The target is a DNA-binding MarR family transcriptional regulator from Actinomycetes, or possibly one domain of it: MGLYDLFFDLTRLEMRLWDHVDGALRAETDVPLGRFEALLVLQRLGPCRILDVSRELGLTVGGTSKLIDRLETGGLCARRPNPDDRRSSLLVLTEEARVVIDRGETVVESTLQTHLGAHLSDEARRTLGAQLGSLRRAGRTART

The starting design is a 94-residue minibinder: SIDSENFVEVRIEPDEGEVRVTITARVGDRERVRVLLAPADKARRIRFARERFAPYIDNVSPGGVGVDLTAPDAARQLVAIFRFIQVIKFIINE

Folding the sequences together gives this model.
């Protein structure tokens, strides 16, 4: 198998898996995968600024702001005063967000088990994960 | 909503039993337009794909997304809009 065929398969697999997970999350939590990813970032970082989320996810500042607005409207995120910089706000998760994250993580895992995990042994999954991780690390080392 | 002579735009419109995706690229007075047609049962998935990629793009409207080619980060936004087009083609051809 040539490297182009490998790249083609990775690209098509990613698009299919994204669609399955996004659809399942919307059905079970009413939160699309893109917003769910932002919830996970907010949970990992704790109270943080819009710029922190923008950098972590690679979004535009405007796109991040709109995404946060949707989370806030849905009751999943709140803006709080930033005691260290009055010109910015801290983003914090609400209690409802914890419930949505817990449910969503279960949905994501179950969906990926169905469409990805069911086709891999545990050993094959671990090997694939290690190789993908190694490739991603090599890309960071090679950057200038 | 793009107020530039230099842009790439994807618009998504219902078209009697189908979804019409219009891709417009303009550089100065040169313009290229391509239309993709999808069955109506793909409409929801195409709308979700737009929602996926909209946060990577500055110019977003109910009918589509666009990249101002003069923006400082236009190259990064172009990656997103081309990925969006790729996903639309995947949905149509699946």
């Amino acid at each position: 198998m040539g490297l182009y065929d490998l790249f083609f398969d990775l690209t098509r697999l990613e698009m299919r898996l994204w669609d399955h997970v996004d659809g399942a999350l919307r059905a079970e939590t009413d939160v699309p995968l893109g917003r769910f990813e932002a919830l996970l970032v907010l949970q990992r970082l704790g109270p943080c600024r819009i710029l922190d989320v923008s950098r972590e996810l690679g979004l535009t500042v405007g796109g991040t702001s709109k995404l946060i607005d949707r989370l806030e409207t849905g009751g999943l995120c709140a803006r709080r005063p930033n005691p260290d910089d009055r010109r910015s706000s801290l983003l914090v998760l609400t209690e409802e967000a914890r419930v949505v994250i817990d449910r969503g993580e279960t949905v994501v895992e179950s969906t990926l088990q169905t469409h990805l995990g069911a086709h891999l042994s545990d050993e094959a999954r671990r090997t694939l994960g290690a190789q993908l991780g190694s490739l991603r690390r090599a890309g960071r080392t090679a950057r200038t | 909503s793009i107020d530039s002579e230099n842009f790439v735009e994807v618009r998504i419109e219902p078209d009697e039993g189908e979804v019409r995706v219009t891709i417009t690229a303009r550089v100065g007075d040169r313009e290229r337009v391509r239309v993709l047609l999808a069955p109506a049962d793909k409409a929801r998935r195409i709308r979700f794909a737009r929602e996926r990629f909209a946060p990577y793009i500055d110019n977003v409207s109910p009918g589509g997304v666009g990249v101002d080619l003069t923006a400082p980060d236009a190259a990064r936004q172009l990656v997103a809009i081309f990925r969006f087009i790729q996903v639309i083609k995947f949905i149509i051809n699946e």

The site includes a helical stretch of the target from T11 to R26, where M15 and W18 lie among charged residues such as R12, E14 and D19. It also takes in R35, a loop formed by G58, L59 and T60, and the following helix at G63 and L67.

The binder meets this surface mainly with two helices. Helix 1 presents R45, F48, E51, R52, P55 and Y56, and helix 2 presents R76, Q77, R83, Q86, V87 and F90. Each variant is built on and compared with the baseline, meaning the best design so far. All structures and binding outcomes here are computed, not measured.

## Variant 1: E51L and D58E

If E51L and D58E are made together, predicted binding drops sharply. In the baseline, E51 on helix 1 forms salt bridges with target R26 and R35, while loop residue D58 rests against target T60. The variant has no reliable pose. Leucine cannot pair with either arginine, a plausible cause, but the two changes are not separated.

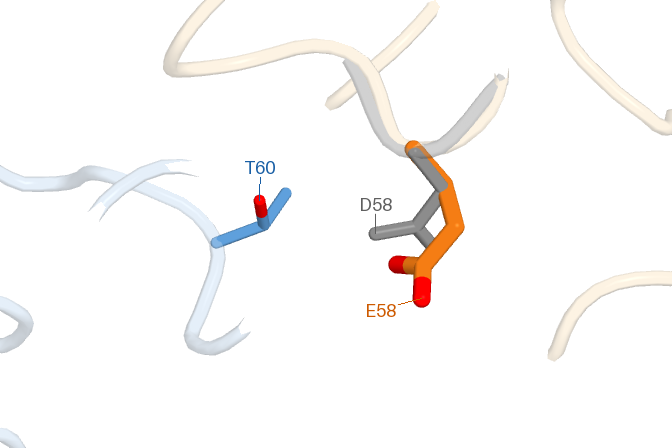
D58E near target T60, with the variant laid onto the baseline pose, the old side chain in gray, the new one in orange and the target in blue. Throughout, dashed lines are the polar contacts of just the one model drawn; the text follows the consensus of the predictions, so the two can differ.

## Variant 2: R52P and F90Y

The variant with R52P and F90Y, modelled with the target, appears to be a much weaker binder and cannot be placed with confidence. Binder R52 normally pairs with target E14 and lies against W18, while binder F90 contacts target R12 and M15. Proline removes the charge and may distort helix 1, although a contribution from F90Y cannot be excluded.

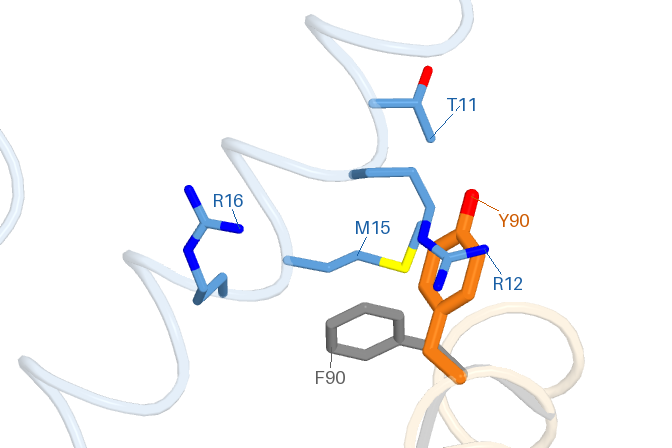
F90Y, laid onto the baseline pose, with target T11, R12, M15 and R16.

## Variant 3: R76Y

For R76Y, the predicted effect on binding is unfavorable. R76, on helix 2, donates a hydrogen bond to the backbone of target G58, and with tyrosine the pose becomes uncertain. The stiffer aromatic side chain may be unable to reach that backbone as arginine does.

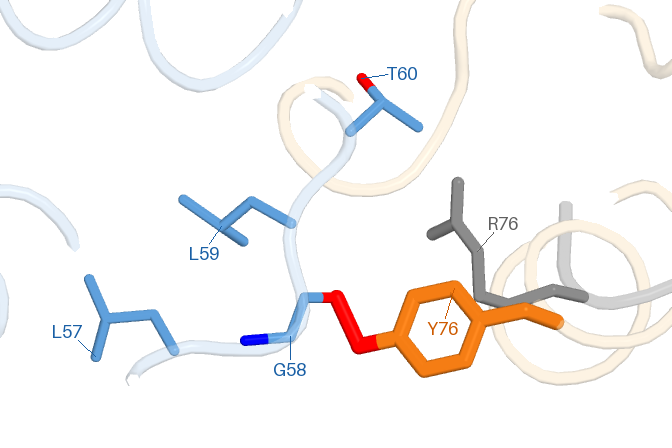
R76Y beside target L57, G58, L59 and T60.

## Variant 4: F48Q

Next to the baseline, the F48Q variant is predicted to bind about equally well. Both side chains lie against target R26 from helix 1, which suggests that this contact does not need an aromatic ring. The change is not kept.

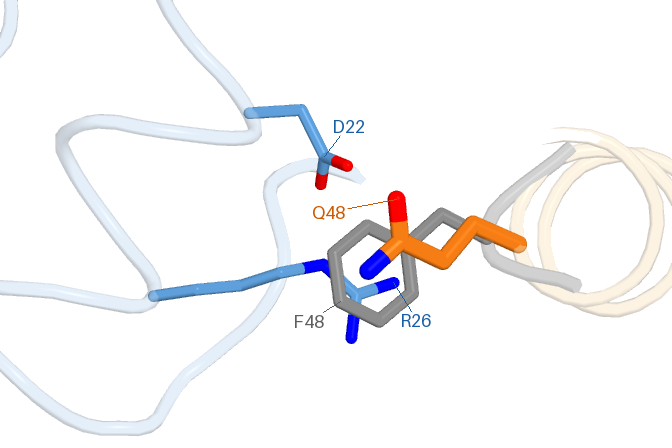
F48Q with target D22 and R26.

## Variant 5: R52W

The R52W form of the binder is expected to grip the target far less tightly, and no dependable pose emerges. Tryptophan could in principle pack against target W18, but it cannot replace the salt bridge to E14, and its bulk may be hard to accommodate.

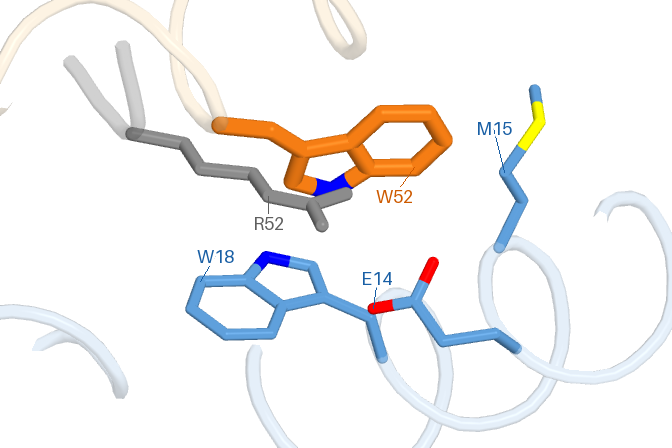
R52W with target E14, M15 and W18.

## Variant 6: F90I

If F90I is made on helix 2, predicted binding goes up. Isoleucine touches target R12 and M15 as phenylalanine does, while binder Q86 loses its contact with M15. These contacts do not explain the gain, though a smaller aliphatic side chain may fit the surface more comfortably. F90I enters the baseline.

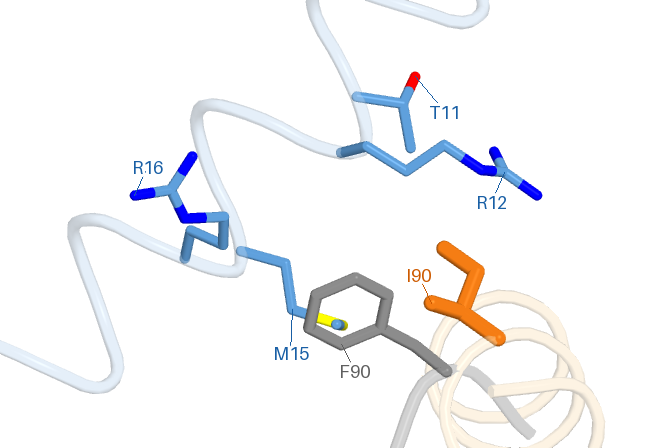
F90I with target T11, R12, M15 and R16.

## Variant 7: R52E

Modelled with the target, the R52E variant appears to be a much weaker binder, with no trustworthy pose. The change puts a negative charge where arginine pairs with target E14 and covers W18, so an attraction probably becomes a repulsion.

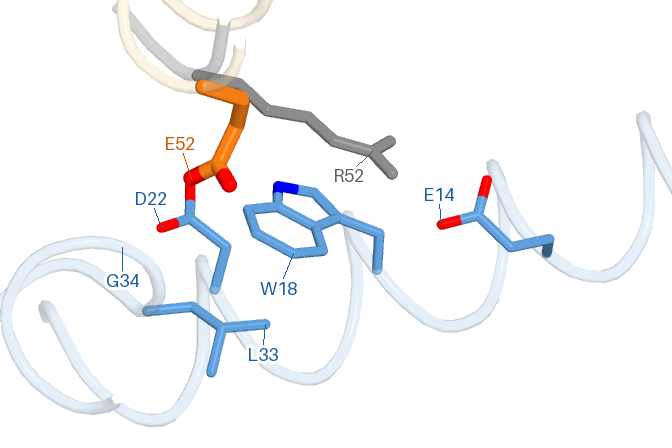
R52E, laid onto the baseline pose, with target E14, W18, D22, L33 and G34.

## Variant 8: R45Y

The computed effect of R45Y on binding is strongly unfavorable. In this baseline, R45 on helix 1 forms a salt bridge with target D19. Tyrosine lacks the charge and adds a bulky ring. Either could matter, and the variant's placement is too uncertain to tell them apart.

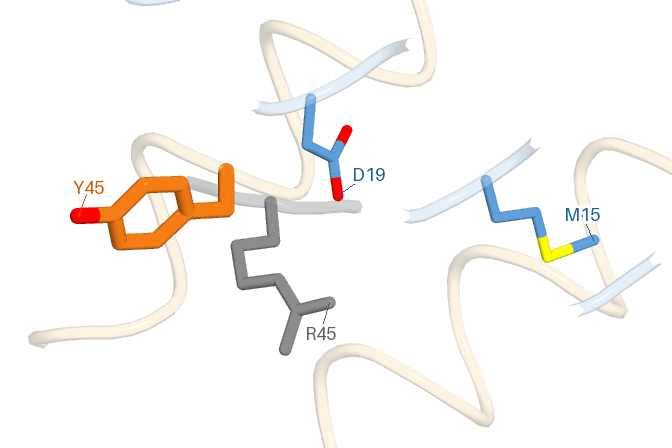
R45Y with target M15 and D19.

## Variant 9: P55S

Compared with the baseline, the P55S variant is predicted to bind worse. Near the end of helix 1, serine keeps proline's contacts with target L59 and G63 and its backbone hydrogen bonds to T60. Elsewhere, binder Q86 loses a contact with target T11. The local contacts offer no clear cause, but proline's rigid ring may hold this segment in a shape that suits the target loop.

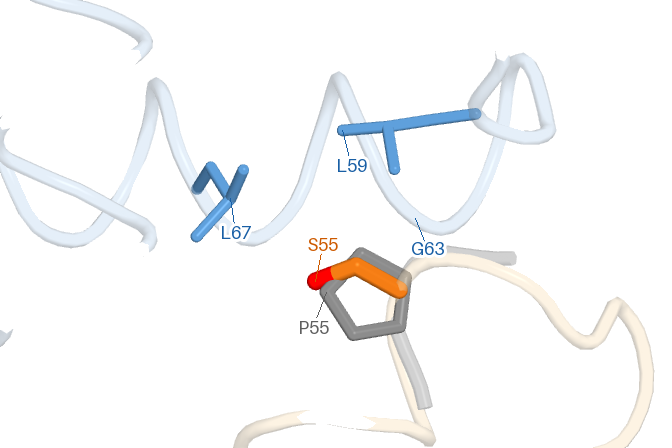
P55S with target L59, G63 and L67.

## Variant 10: D58L

The D58L form is predicted to hold the target less tightly. D58, in the loop after helix 1, sits against target T60, whereas leucine only grazes it. A short polar side chain seems better suited to this threonine than a larger hydrophobic one.

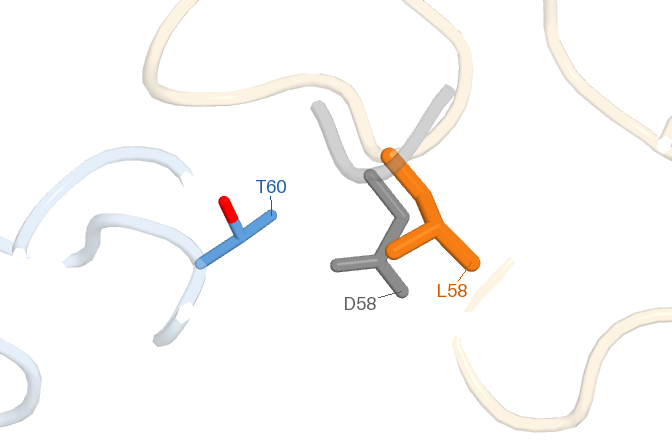
D58L beside target T60.

## Variant 11: A25L and I90F

If A25L is combined with the reversion I90F, predicted binding goes down. Position 25, on binder strand 2, makes no lasting target contact with either side chain. Phenylalanine again meets target R12 and M15, and binder Q86 regains its contact with M15. The result agrees with the earlier preference for isoleucine, although A25L may also contribute.

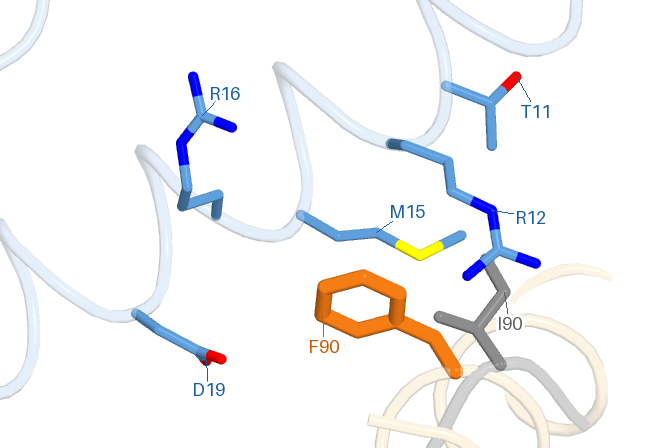
I90F with target T11, R12, M15, R16 and D19.

## Variant 12: E5A and F48R

The variant with E5A and F48R, modelled in the complex, appears to be a stronger binder. Binder loop position 5 has no stable target contact before or after. R48 keeps the packing against target R26 but brings two positive charges close together, so the contacts do not account for the improvement. Neither change can be credited alone, and both join F90I in the baseline.

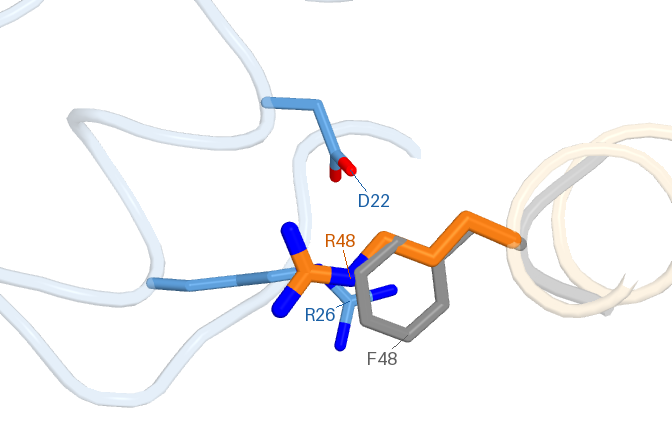
F48R with target D22 and R26.

## Variant 13: K89E

For K89E, the predicted effect on binding is favorable. Neither lysine nor glutamate at this helix 2 position touches the target consistently. The charge reversal may act through longer-range electrostatics or the stability of the helix, but no contact confirms either idea. K89E is carried forward.

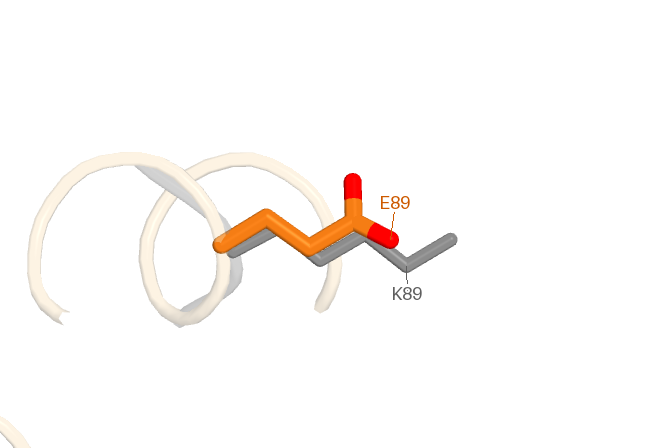
K89E, with no target residue close enough to be drawn.

## Variant 14: E94Y

Next to the baseline, the E94Y variant binds worse in the prediction. E94, the binder's last residue, only brushes target M15. Tyrosine settles against target F8 and R12, but binder R83 loses its hydrogen bond to the backbone of target T11. The new packing may not compensate for that bond or for the lost negative charge.

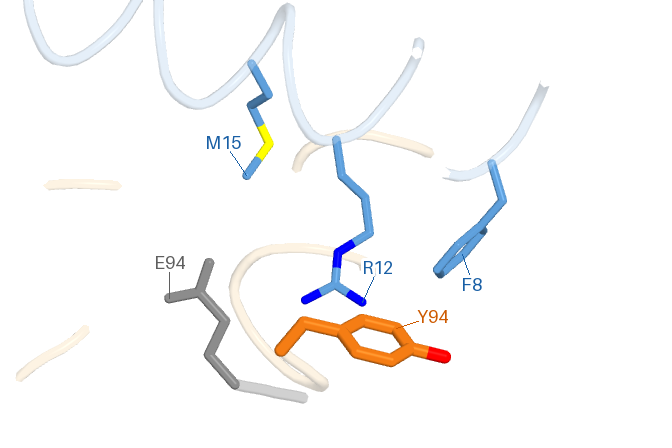
E94Y with target F8, R12 and M15.

## Variant 15: R83D

The R83D form is expected to grip the target much less tightly. From helix 2, R83 forms a salt bridge with target E14, lies against T11 and hydrogen-bonds to its backbone. Aspartate keeps none of these, probably because it is short and shares the charge of E14. The salt bridge from binder R45 to target D19, absent from the current baseline, returns without rescuing the variant.

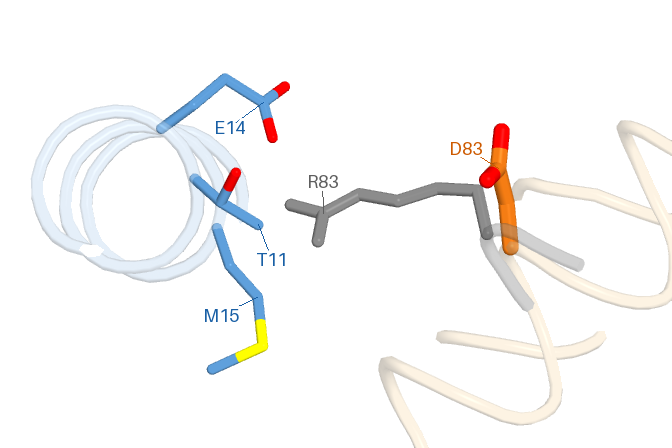
R83D with target T11, E14 and M15.

## Variant 16: R52M

If R52M is made, predicted binding falls steeply and the pose is no longer well defined. Methionine is long and flexible and could plausibly lie against target W18, but it cannot form a salt bridge with E14. Together with the other replacements at position 52, this suggests that arginine's charged tip is needed.

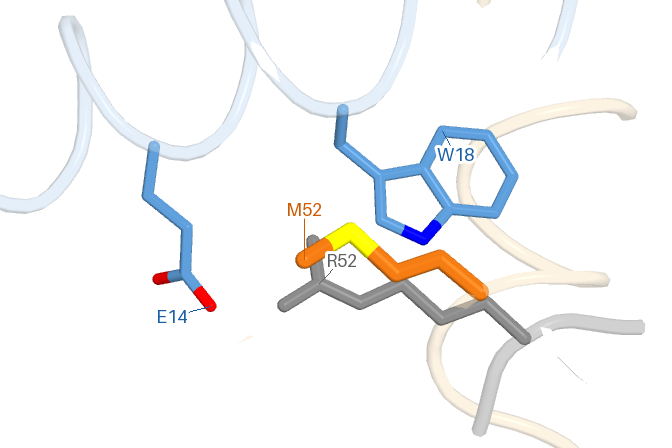
R52M with target E14 and W18.

## Variant 17: Y56H and Q86D

Modelled with the target, the variant carrying Y56H and Q86D appears to be a far weaker binder. On helix 1, Y56 rests on target G58 and L59; histidine keeps the L59 contact and hydrogen-bonds to the G58 backbone. On helix 2, Q86 lightly touches target T11 and R12, and aspartate makes no sustained contact. Binder D58 also gains a hydrogen bond to target T60. A smaller ring at 56 or a new charge at 86 may outweigh the added bonds, but neither is tested alone.

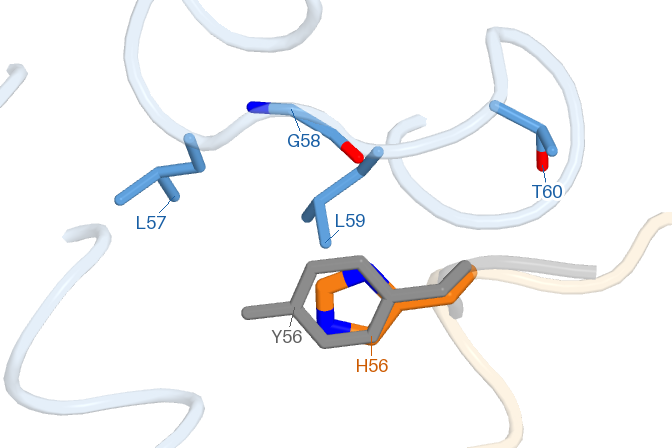
Y56H with target L57, G58, L59 and T60.

## Variant 18: I57Q

The computed effect of I57Q on binding is roughly neutral. Loop residue I57 makes only marginal contact with target T60, while Q57 forms a backbone hydrogen bond to it. That bond brings no evident benefit, and the baseline keeps isoleucine.

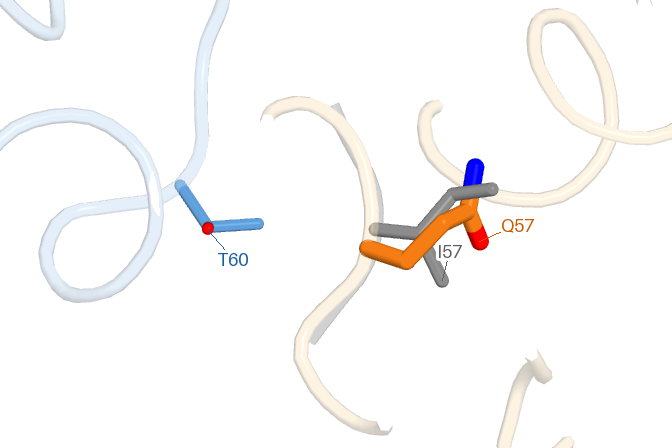
I57Q beside target T60.

## Variant 19: P55H

Against the baseline, the P55H variant is predicted to bind far worse. P55 now contacts target L59, G63 and L67. Histidine retains L59, L67 and the backbone hydrogen bonds to T60, but loses G63. Since serine also preserves those bonds and fares worse than proline, the compact, rigid ring probably matters in itself.

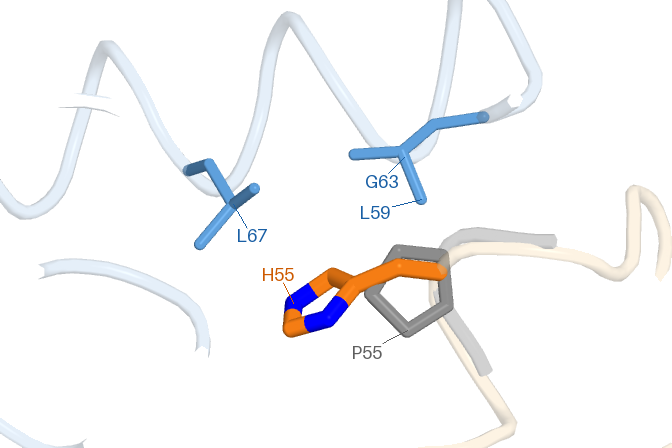
P55H with target L59, G63 and L67.

## Final design

The best design carries E5A, F48R, K89E and F90I, and is predicted to bind far better than the starting design: SIDSANFVEVRIEPDEGEVRVTITARVGDRERVRVLLAPADKARRIRRARERFAPYIDNVSPGGVGVDLTAPDAARQLVAIFRFIQVIEIIINE

Its interface is modelled with confidence.

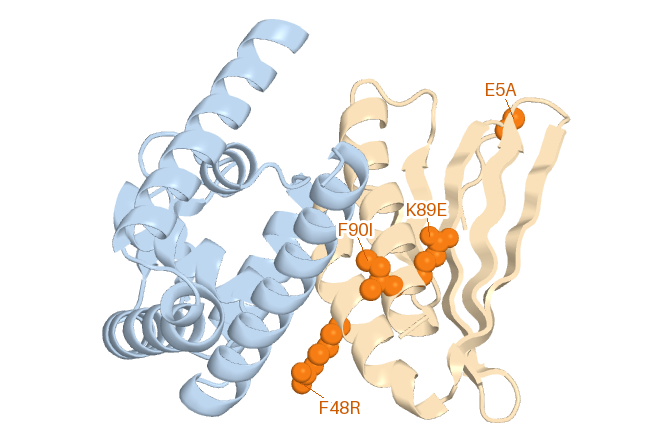
The final complex, with the target in pale blue, the binder in pale orange and the side chains changed by E5A, F48R, K89E and F90I as orange spheres.

## What the predictions favor

The predictions favor two binder arginines directed at target E14: R52, which also covers W18, and R83, which also engages T11. Every replacement tried at either position carries a large predicted penalty. Binder E51 supplies the opposite charge to target R26 and R35, although its removal is tested only alongside another change. Tyrosine is disfavored at binder position 45, even though the R45 salt bridge does not persist in the final model.

Around the target loop from G58 to T60, the preferred binder residues are a compact proline at 55, a short polar aspartate at 58 and an arginine at 76 that reaches the backbone. Y56 adds aromatic packing, though its contribution is not isolated. At target M15, binder V87 and I90 provide aliphatic packing, with isoleucine preferred over phenylalanine at 90.

Binder position 48 is more permissive, accepting glutamine and, together with E5A, arginine. Glutamate is favored over lysine at 89 despite having no steady target contact. The predictions argue against removing the charges that face E14, replacing P55, or introducing aromatic rings at binder positions 45, 52, 76 and 94. They also caution against counting an added contact as a gain, since new packing or hydrogen bonds can accompany unchanged or weaker predicted binding.